# Editing a minibinder against 7,8-dihydroneopterin aldolase

The target is bacterial 7,8-dihydroneopterin aldolase.

Target sequence: MSEKILLSGVRFHGYHGLTRMEREVGGRYSIDLELTYDYSKAIASDRIADTLDYRKVHKIVQEIGREESFQLIEALAGRIVAAIFEQFPVEEIFIRVRKETPVLDGIVESVGVELRRRRQQSST

Starting binder sequence: GKKKKLRTLSVEVRAENKEYFAKMAEHMEKATKEDRKLLKKATKNLLRVSGYAKNVEDLEILNITIDGKKYRLTFKGDDIEFEELEN

Folding the sequences together gives this model.
Amino acid sequence: MSEKILLSGVRFHGYHGLTRMEREVGGRYSIDLELTYDYSKAIASDRIADTLDYRKVHKIVQEIGREESFQLIEALAGRIVAAIFEQFPVEEIFIRVRKETPVLDGIVESVGVELRRRRQQSST
Amino acid sequence: GKKKKLRTLSVEVRAENKEYFAKMAEHMEKATKEDRKLLKKATKNLLRVSGYAKNVEDLEILNITIDGKKYRLTFKGDDIEFEELEN
């Protein structure tokens, strides 16, 4: 399946990091998502009911990113992926998480992680 | 030519960055020396990423306005100071 829905540059202020300062002050985060989903029905019908409504995905990303707190951006990435799999019939998710306020020496525009996960099938 | 060093920057804080500076102000009351070192790094990165300035390495003074209130951040050594200015 090659069809993908893209959300690029989803930004929010979030409270994530190993330091108390990062979890209390927060910082800027950017999310890119690729959602593998067969929207062939919507191509023909031009109806929102026949596709994945990316507005709902955006809301989930914003809620998790703003209202939850993780020490590691890997954990934030995994949490978002798990939430999307639970609520939408996507086959595969690529996510990139960037922390745009890294606490590193020098000027570093961001640090980030990527992961790609396919939906796990249950044999039961 | 040579690039001019930016030592002082004055900005009206955009809506997307207000939470950062508000939370920093709250944190400064209990900020350790290590906290202030980390805040200096994070704040300079935020200014660049948010597009307020490209050349932030030599920045010494950041004057900000948030909803009509004025503040000054001073970057000195491994430290950052944050003060509210009188109207």

No experiment stands behind these structures or binding outcomes; all are computed predictions.

## V49A

Does V49A hurt predicted binding?

Result: No, it is essentially unchanged. In the binder's second helix, Val49 rests against target Glu100 and Glu109. The smaller alanine keeps only Glu100, while binder Leu46 picks up target Arg28. The extra bulk appears dispensable, but the starting design stays.

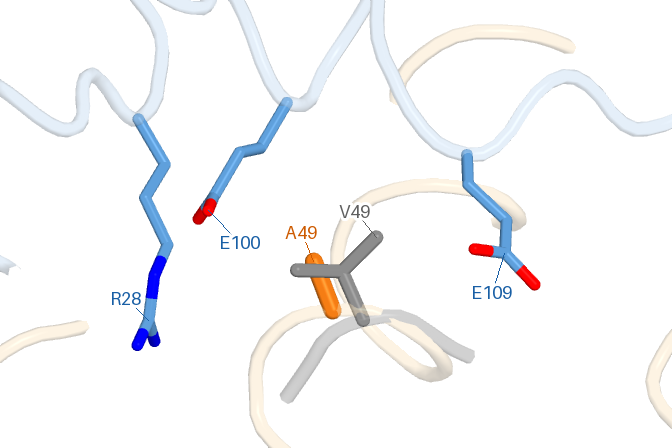
V49A beside target Arg28, Glu100 and Glu109, with the old side chain gray, the new one orange and target residues blue. Each close-up shows one of several predicted models, with close polar atoms joined by dashes; the discussion ignores those that don't recur across predictions.

## E19Y

Would switching to E19Y improve predicted binding?

Result: No, it is a setback. Glu19, in the binder's first helix, touches target His13 and hydrogen-bonds to target Tyr15. Tyrosine keeps the first contact but loses the hydrogen bond, which probably explains the decline.

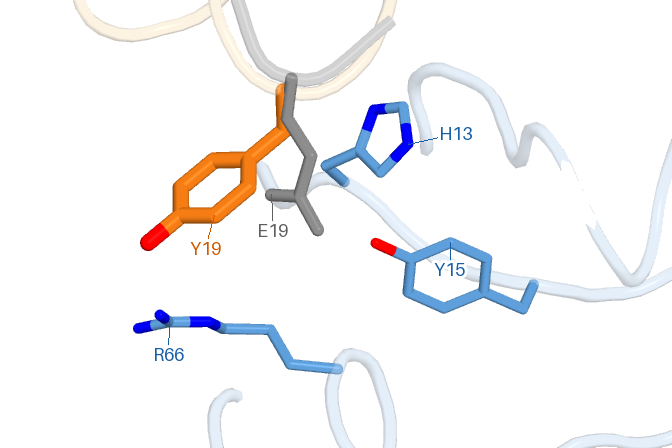
E19Y with target His13, Tyr15 and Arg66.

## K41I

Is the binder expected to be worse after K41I?

Result: No, it is predicted to bind better. Lys41 in the binder's second helix lies against target Val103 and Leu104 and forms a salt bridge with target Asp105. Isoleucine keeps only the two hydrophobic partners, and binder Arg48 also loses its salt bridge to target Glu109. A branched, nonpolar side chain may suit this patch enough to outweigh those losses. K41I is carried forward.

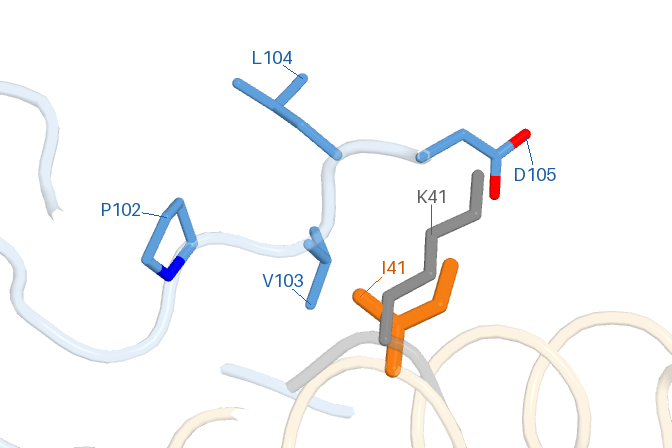
K41I with target Val103, Leu104 and Asp105.

## E19D, K23N, L38F and E57D

What do E19D, K23N, L38F and E57D together mean for binding?

Result: Greatly reduced predicted binding. The binder's shorter Asp19 loses both the hydrogen bond to target Tyr15 and the salt bridge to target Arg66 that Glu19 makes in the best design so far. Binder Asn23 gains hydrogen bonds and Phe38 trades target Thr19 for Met21 and Glu22, but no single edit can be blamed.

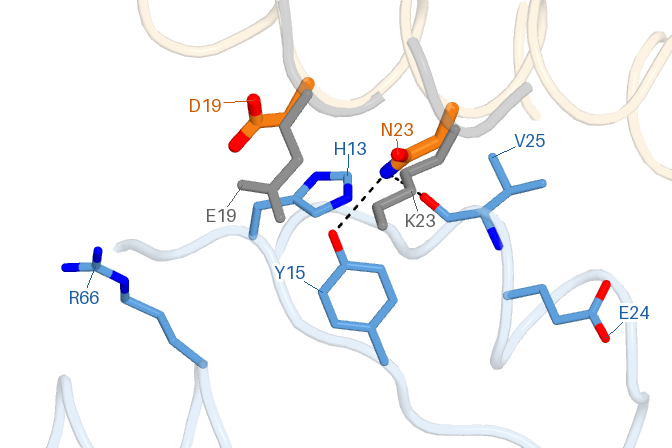
K23N and E19D with target His13, Tyr15, Val25 and Arg66.

## E19F

Does E19F hurt modelled binding?

Result: Yes, badly. Phenylalanine still touches target His13, but cannot hydrogen-bond to target Tyr15 or pair with Arg66. As with tyrosine, a ring seems a poor substitute for the binder's carboxylate.

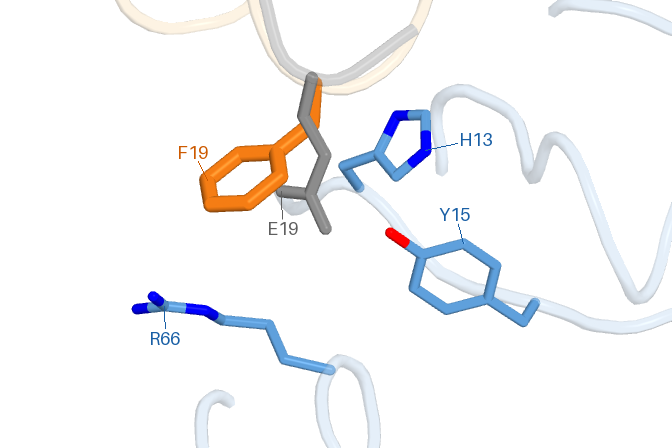
E19F with target His13, Tyr15 and Arg66.

## E19K, L46N, S50V and E57R

Would the candidate with E19K, L46N, S50V and E57R improve on the best design so far?

Result: No, it is a large predicted setback. Its placement on the target is too uncertain to read new contacts. The edits reverse the charge facing target Arg66, put a polar group where leucine meets target Thr101 and remove a hydroxyl that bonds to target Arg28; any could contribute.

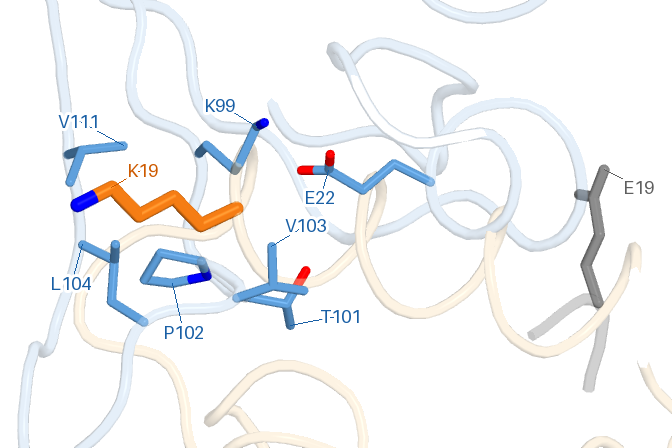
E19K laid onto the earlier design's pose, with target Glu22, Lys99, Thr101 and Val103.

## K23H, K30E, D35E and E57M

Is the binder worse after K23H, K30E, D35E and E57M?

Result: Yes, it is predicted to bind far worse. Beforehand, binder Lys23 lies across target Tyr15 and Val25, and binder Asp35 pairs with target Arg20. No reliable arrangement emerges for this candidate, so the cause stays open.

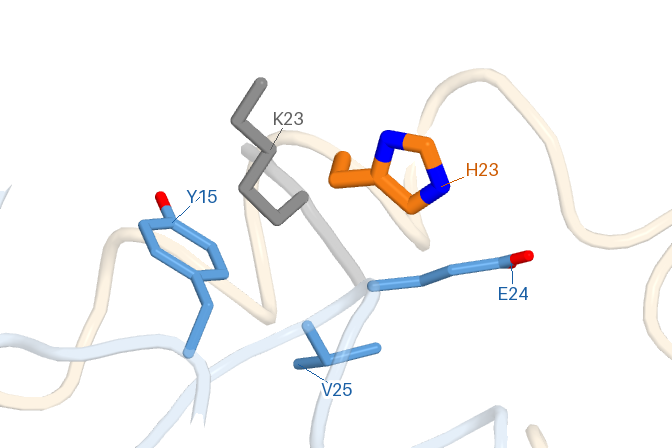
K23H laid onto the earlier design's pose, with target Tyr15, Glu24 and Val25.

## E16R, K30A, N45D and V49L

How do E16R, K30A, N45D and V49L affect binding?

Result: Predicted binding falls. Binder Arg16 gives up glutamate's salt bridge to target Arg28, and binder Asp45 lacks the amide that hydrogen-bonds to the backbone of target Pro102. Both losses are plausible causes, though neither is isolated.

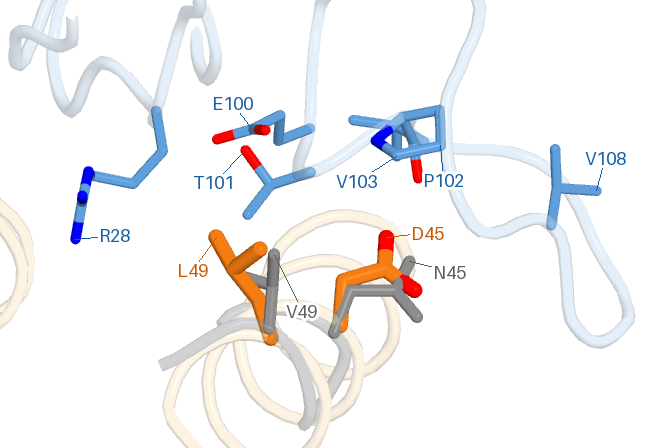
N45D and V49L with target Arg28, Glu100, Thr101 and Pro102.

## K23N, H27K, N45R and L46H

Do K23N, H27K, N45R and L46H hurt predicted binding?

Result: Yes, severely. Binder Arg45 hydrogen-bonds along the target backbone at Pro102, Leu104, Gly106 and Val108, and binder Lys27 pairs with target Glu24. However, binder His46 leaves target Arg28 and binder Ile41 leaves target Leu104. New polar links may not repay disturbed packing and the cost of shedding water.

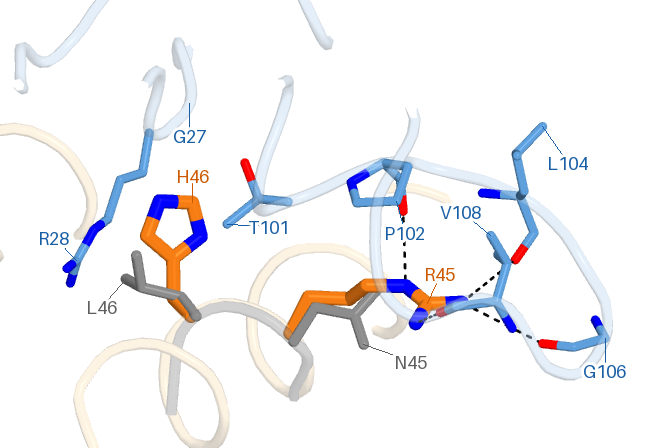
N45R and L46H with target Arg28, Thr101, Pro102, Leu104 and Val108.

## K23Y, H27M, K30E and V49Y

Would adopting K23Y, H27M, K30E and V49Y improve predicted binding?

Result: No, it is a major setback. Binder Met27 reaches target Arg20 but loses the hydrogen bond to Glu24. Binder Tyr49 bonds to target Glu100, while it and Ser50 lose their hold on target Arg28. These mixed changes single out no culprit.

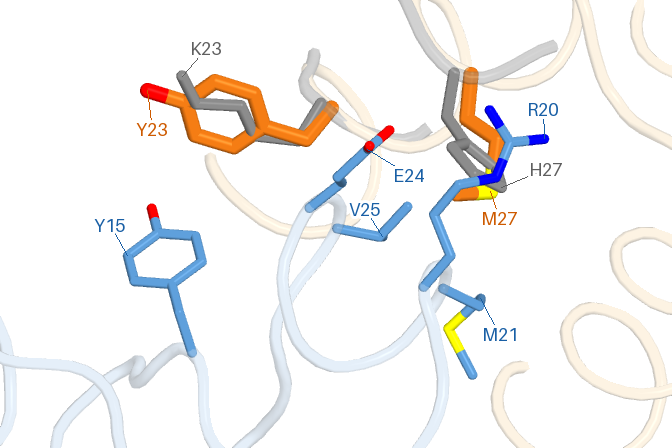
H27M and K23Y with target Tyr15, Arg20, Met21, Glu24 and Val25.

## L38M

Is the L38M candidate worse than the best design so far?

Result: Yes, it is predicted to bind worse. In the binder's second helix, methionine keeps leucine's contacts with target Thr19 and Val103 and adds Met21. The contacts do not explain the decline.

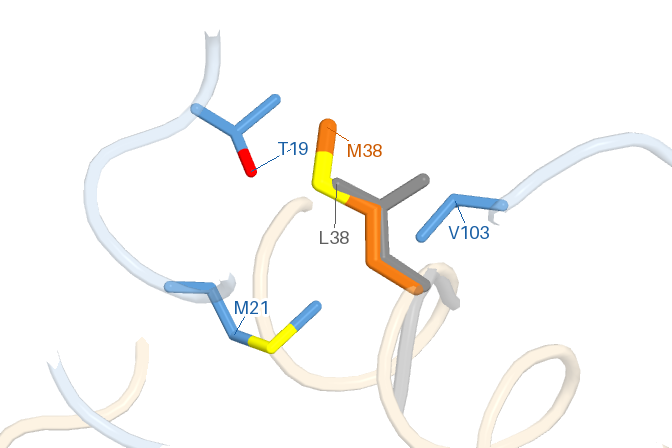
L38M with target Thr19, Met21 and Val103.

## L46N

What is the consequence of L46N for binding?

Result: Reduced binding is predicted. Leu46 in the binder's second helix sits against target Arg28 and Thr101, whereas asparagine retains only Thr101. Leucine probably covers the nonpolar parts of those residues better than a polar amide can.

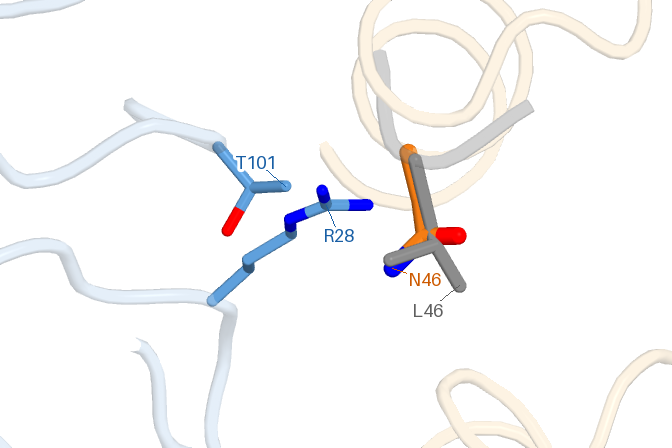
L46N with target Arg28 and Thr101.

## L39Y, I41K, S50G and E57G

Do L39Y, I41K, S50G and E57G hurt computed binding?

Result: Yes, greatly. Binder Lys41 regains target Asp105 but loses Leu104, while binder Tyr39 keeps leucine's partners. Target Arg28 loses both its hydrogen bond from binder position 50 and its salt bridge with binder Glu16. Glycine may also loosen the second helix, though the effects cannot be separated.

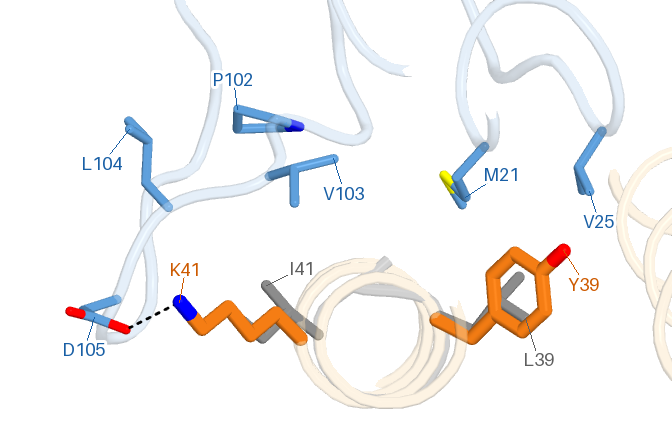
I41K and L39Y with target Met21, Val25, Val103, Leu104 and Asp105.

## E16W

Would E16W improve on the best design so far?

Result: No, predicted binding drops sharply. Tryptophan in the binder's first helix leans on target Arg11 and Arg28, but glutamate's salt bridge to Arg28 is gone. This positively charged spot appears to prefer an opposite charge to a large ring.

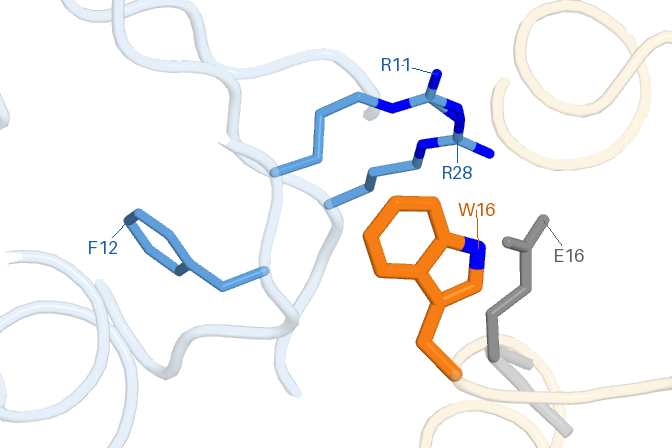
E16W with target Arg11, Phe12 and Arg28.

## E16V, Y20F, K23Y and A42M

Is the binder worse after E16V, Y20F, K23Y and A42M?

Result: Yes, it is expected to bind far worse. The candidate cannot be placed with confidence. Binder Val16 lacks the charge to pair with target Arg28, and binder Met42 might crowd target Met21, Thr101 and Val103, which alanine only grazes.

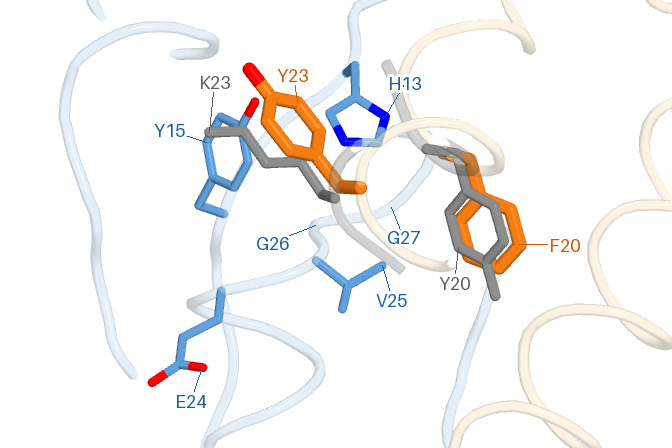
K23Y and Y20F laid onto the earlier design's pose, with target His13, Tyr15 and Val25.

## H27F

What does H27F do to binding?

Result: It enhances predicted binding. His27 in the binder's first helix contacts target Met21, Glu24 and Val25. Phenylalanine keeps these neighbors and adds target Arg20, while giving up a hydrogen bond to Glu24. A nonpolar ring likely better matches the methionine, valine and carbon stems of the charged residues. H27F is carried forward with K41I.

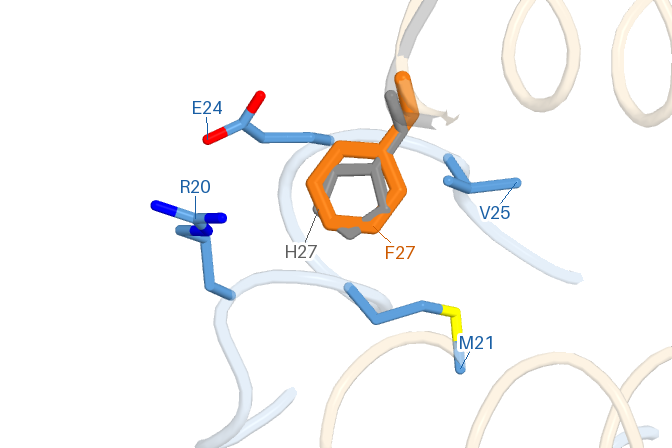
H27F with target Arg20, Met21, Glu24 and Val25.

## L38E

Does L38E hurt predicted binding?

Result: No, it stays about the same. Glutamate touches target Thr19 and Val103 just as leucine does, and binder Tyr20 gains target Gly26. Perhaps glutamate's carbon stem supplies the packing while its charge stays in water. The binder keeps Leu38.

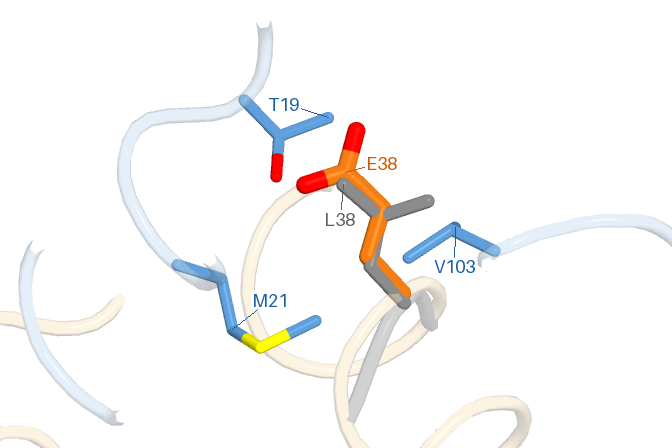
L38E with target Thr19, Met21 and Val103.

## K23N, I41K, R48W and E57F

Would switching to K23N, I41K, R48W and E57F improve modelled binding?

Result: No, it is a setback. Binder Asn23 hydrogen-bonds to target Tyr15 and the Val25 backbone, binder Lys41 pairs with target Asp105, and binder Trp48 lies against target Ile107 and Glu109. Undoing the helpful K41I may contribute, as may losing the packing of binder Lys23 against target Tyr15.

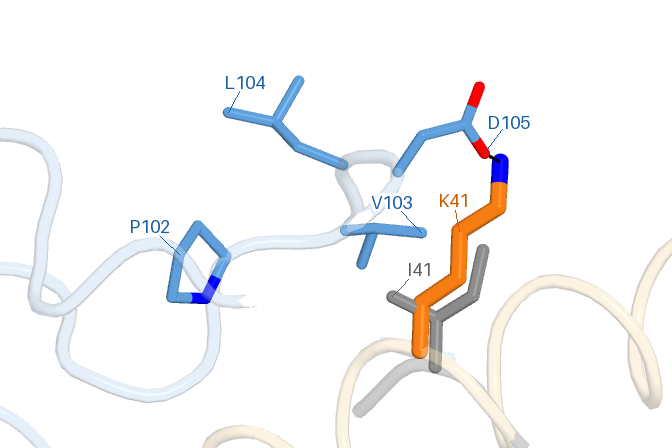
I41K with target Val103, Leu104 and Asp105.

## Y20F, M24A, D35E and V49A

Is the candidate with Y20F, M24A, D35E and V49A worse than the best design so far?

Result: No, it is predicted to bind better. Binder Phe20 keeps target His13 and Val25, binder Glu35 keeps the salt bridge to target Arg20, and both new alanines only brush the target. Elsewhere, binder Lys37 pairs with target Asp105 and binder Ala42 meets target Met21, although binder Lys30 nears the like-charged target Arg20. The helices may settle more favorably, but no edit earns sole credit. All four are carried forward.

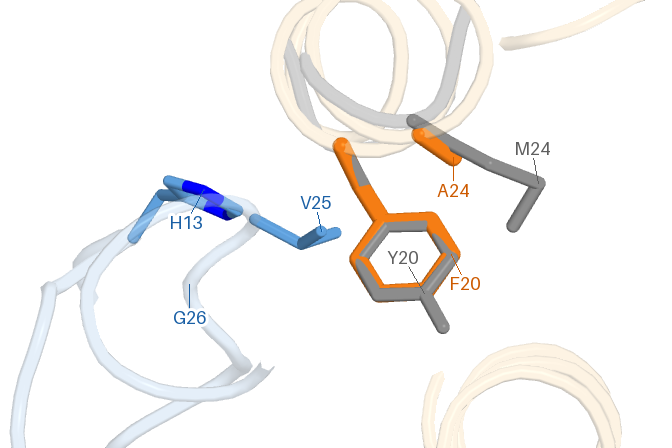
Y20F and M24A with target His13, Val25 and Gly26.

## What does this target want from a binder?

The overall best design carries Y20F, M24A, H27F, D35E, K41I and V49A. It is predicted to bind far better than the start, with a confidently modelled interface.

Final binder sequence: GKKKKLRTLSVEVRAENKEFFAKAAEFMEKATKEERKLLKIATKNLLRASGYAKNVEDLEILNITIDGKKYRLTFKGDDIEFEELEN

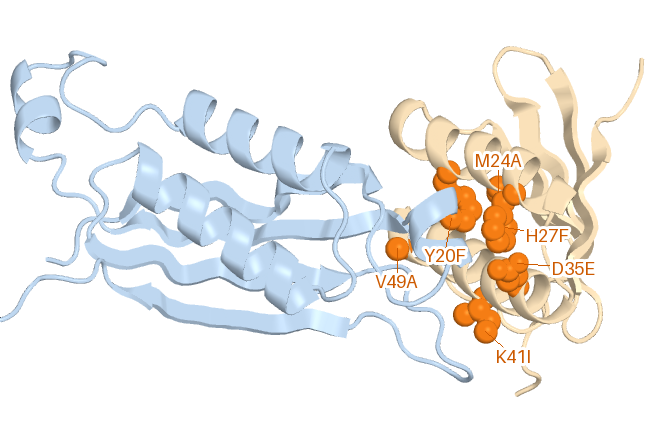
The whole final complex, with the target pale blue, the binder pale orange and side chains that differ from the start as orange spheres.

The predictions favor nonpolar side chains on two target patches. Binder Phe27 covers the area around target Met21 and Val25, alongside binder Phe20, Leu39 and Ala42. Binder Ile41 meets target Val103 and Leu104, with binder Leu46 nearby on target Thr101. At binder positions 27 and 41, a hydrophobic residue is preferred even at the price of a polar bond.

They also favor acidic side chains opposite the target's arginines: binder Glu16 for Arg28, and binder Glu19 for Arg66 and a hydrogen bond to target Tyr15. The best design likewise pairs its Glu35 with target Arg20 and retains its Lys23, Asn45 and Ser50, though these positions are changed only in groups. Alanine suffices at binder position 49, and position 38 accepts leucine or glutamate.

The predictions argue against aromatic rings at binder positions 16 and 19, methionine at 38 and asparagine at 46, and against assuming that extra contacts alone make a better design.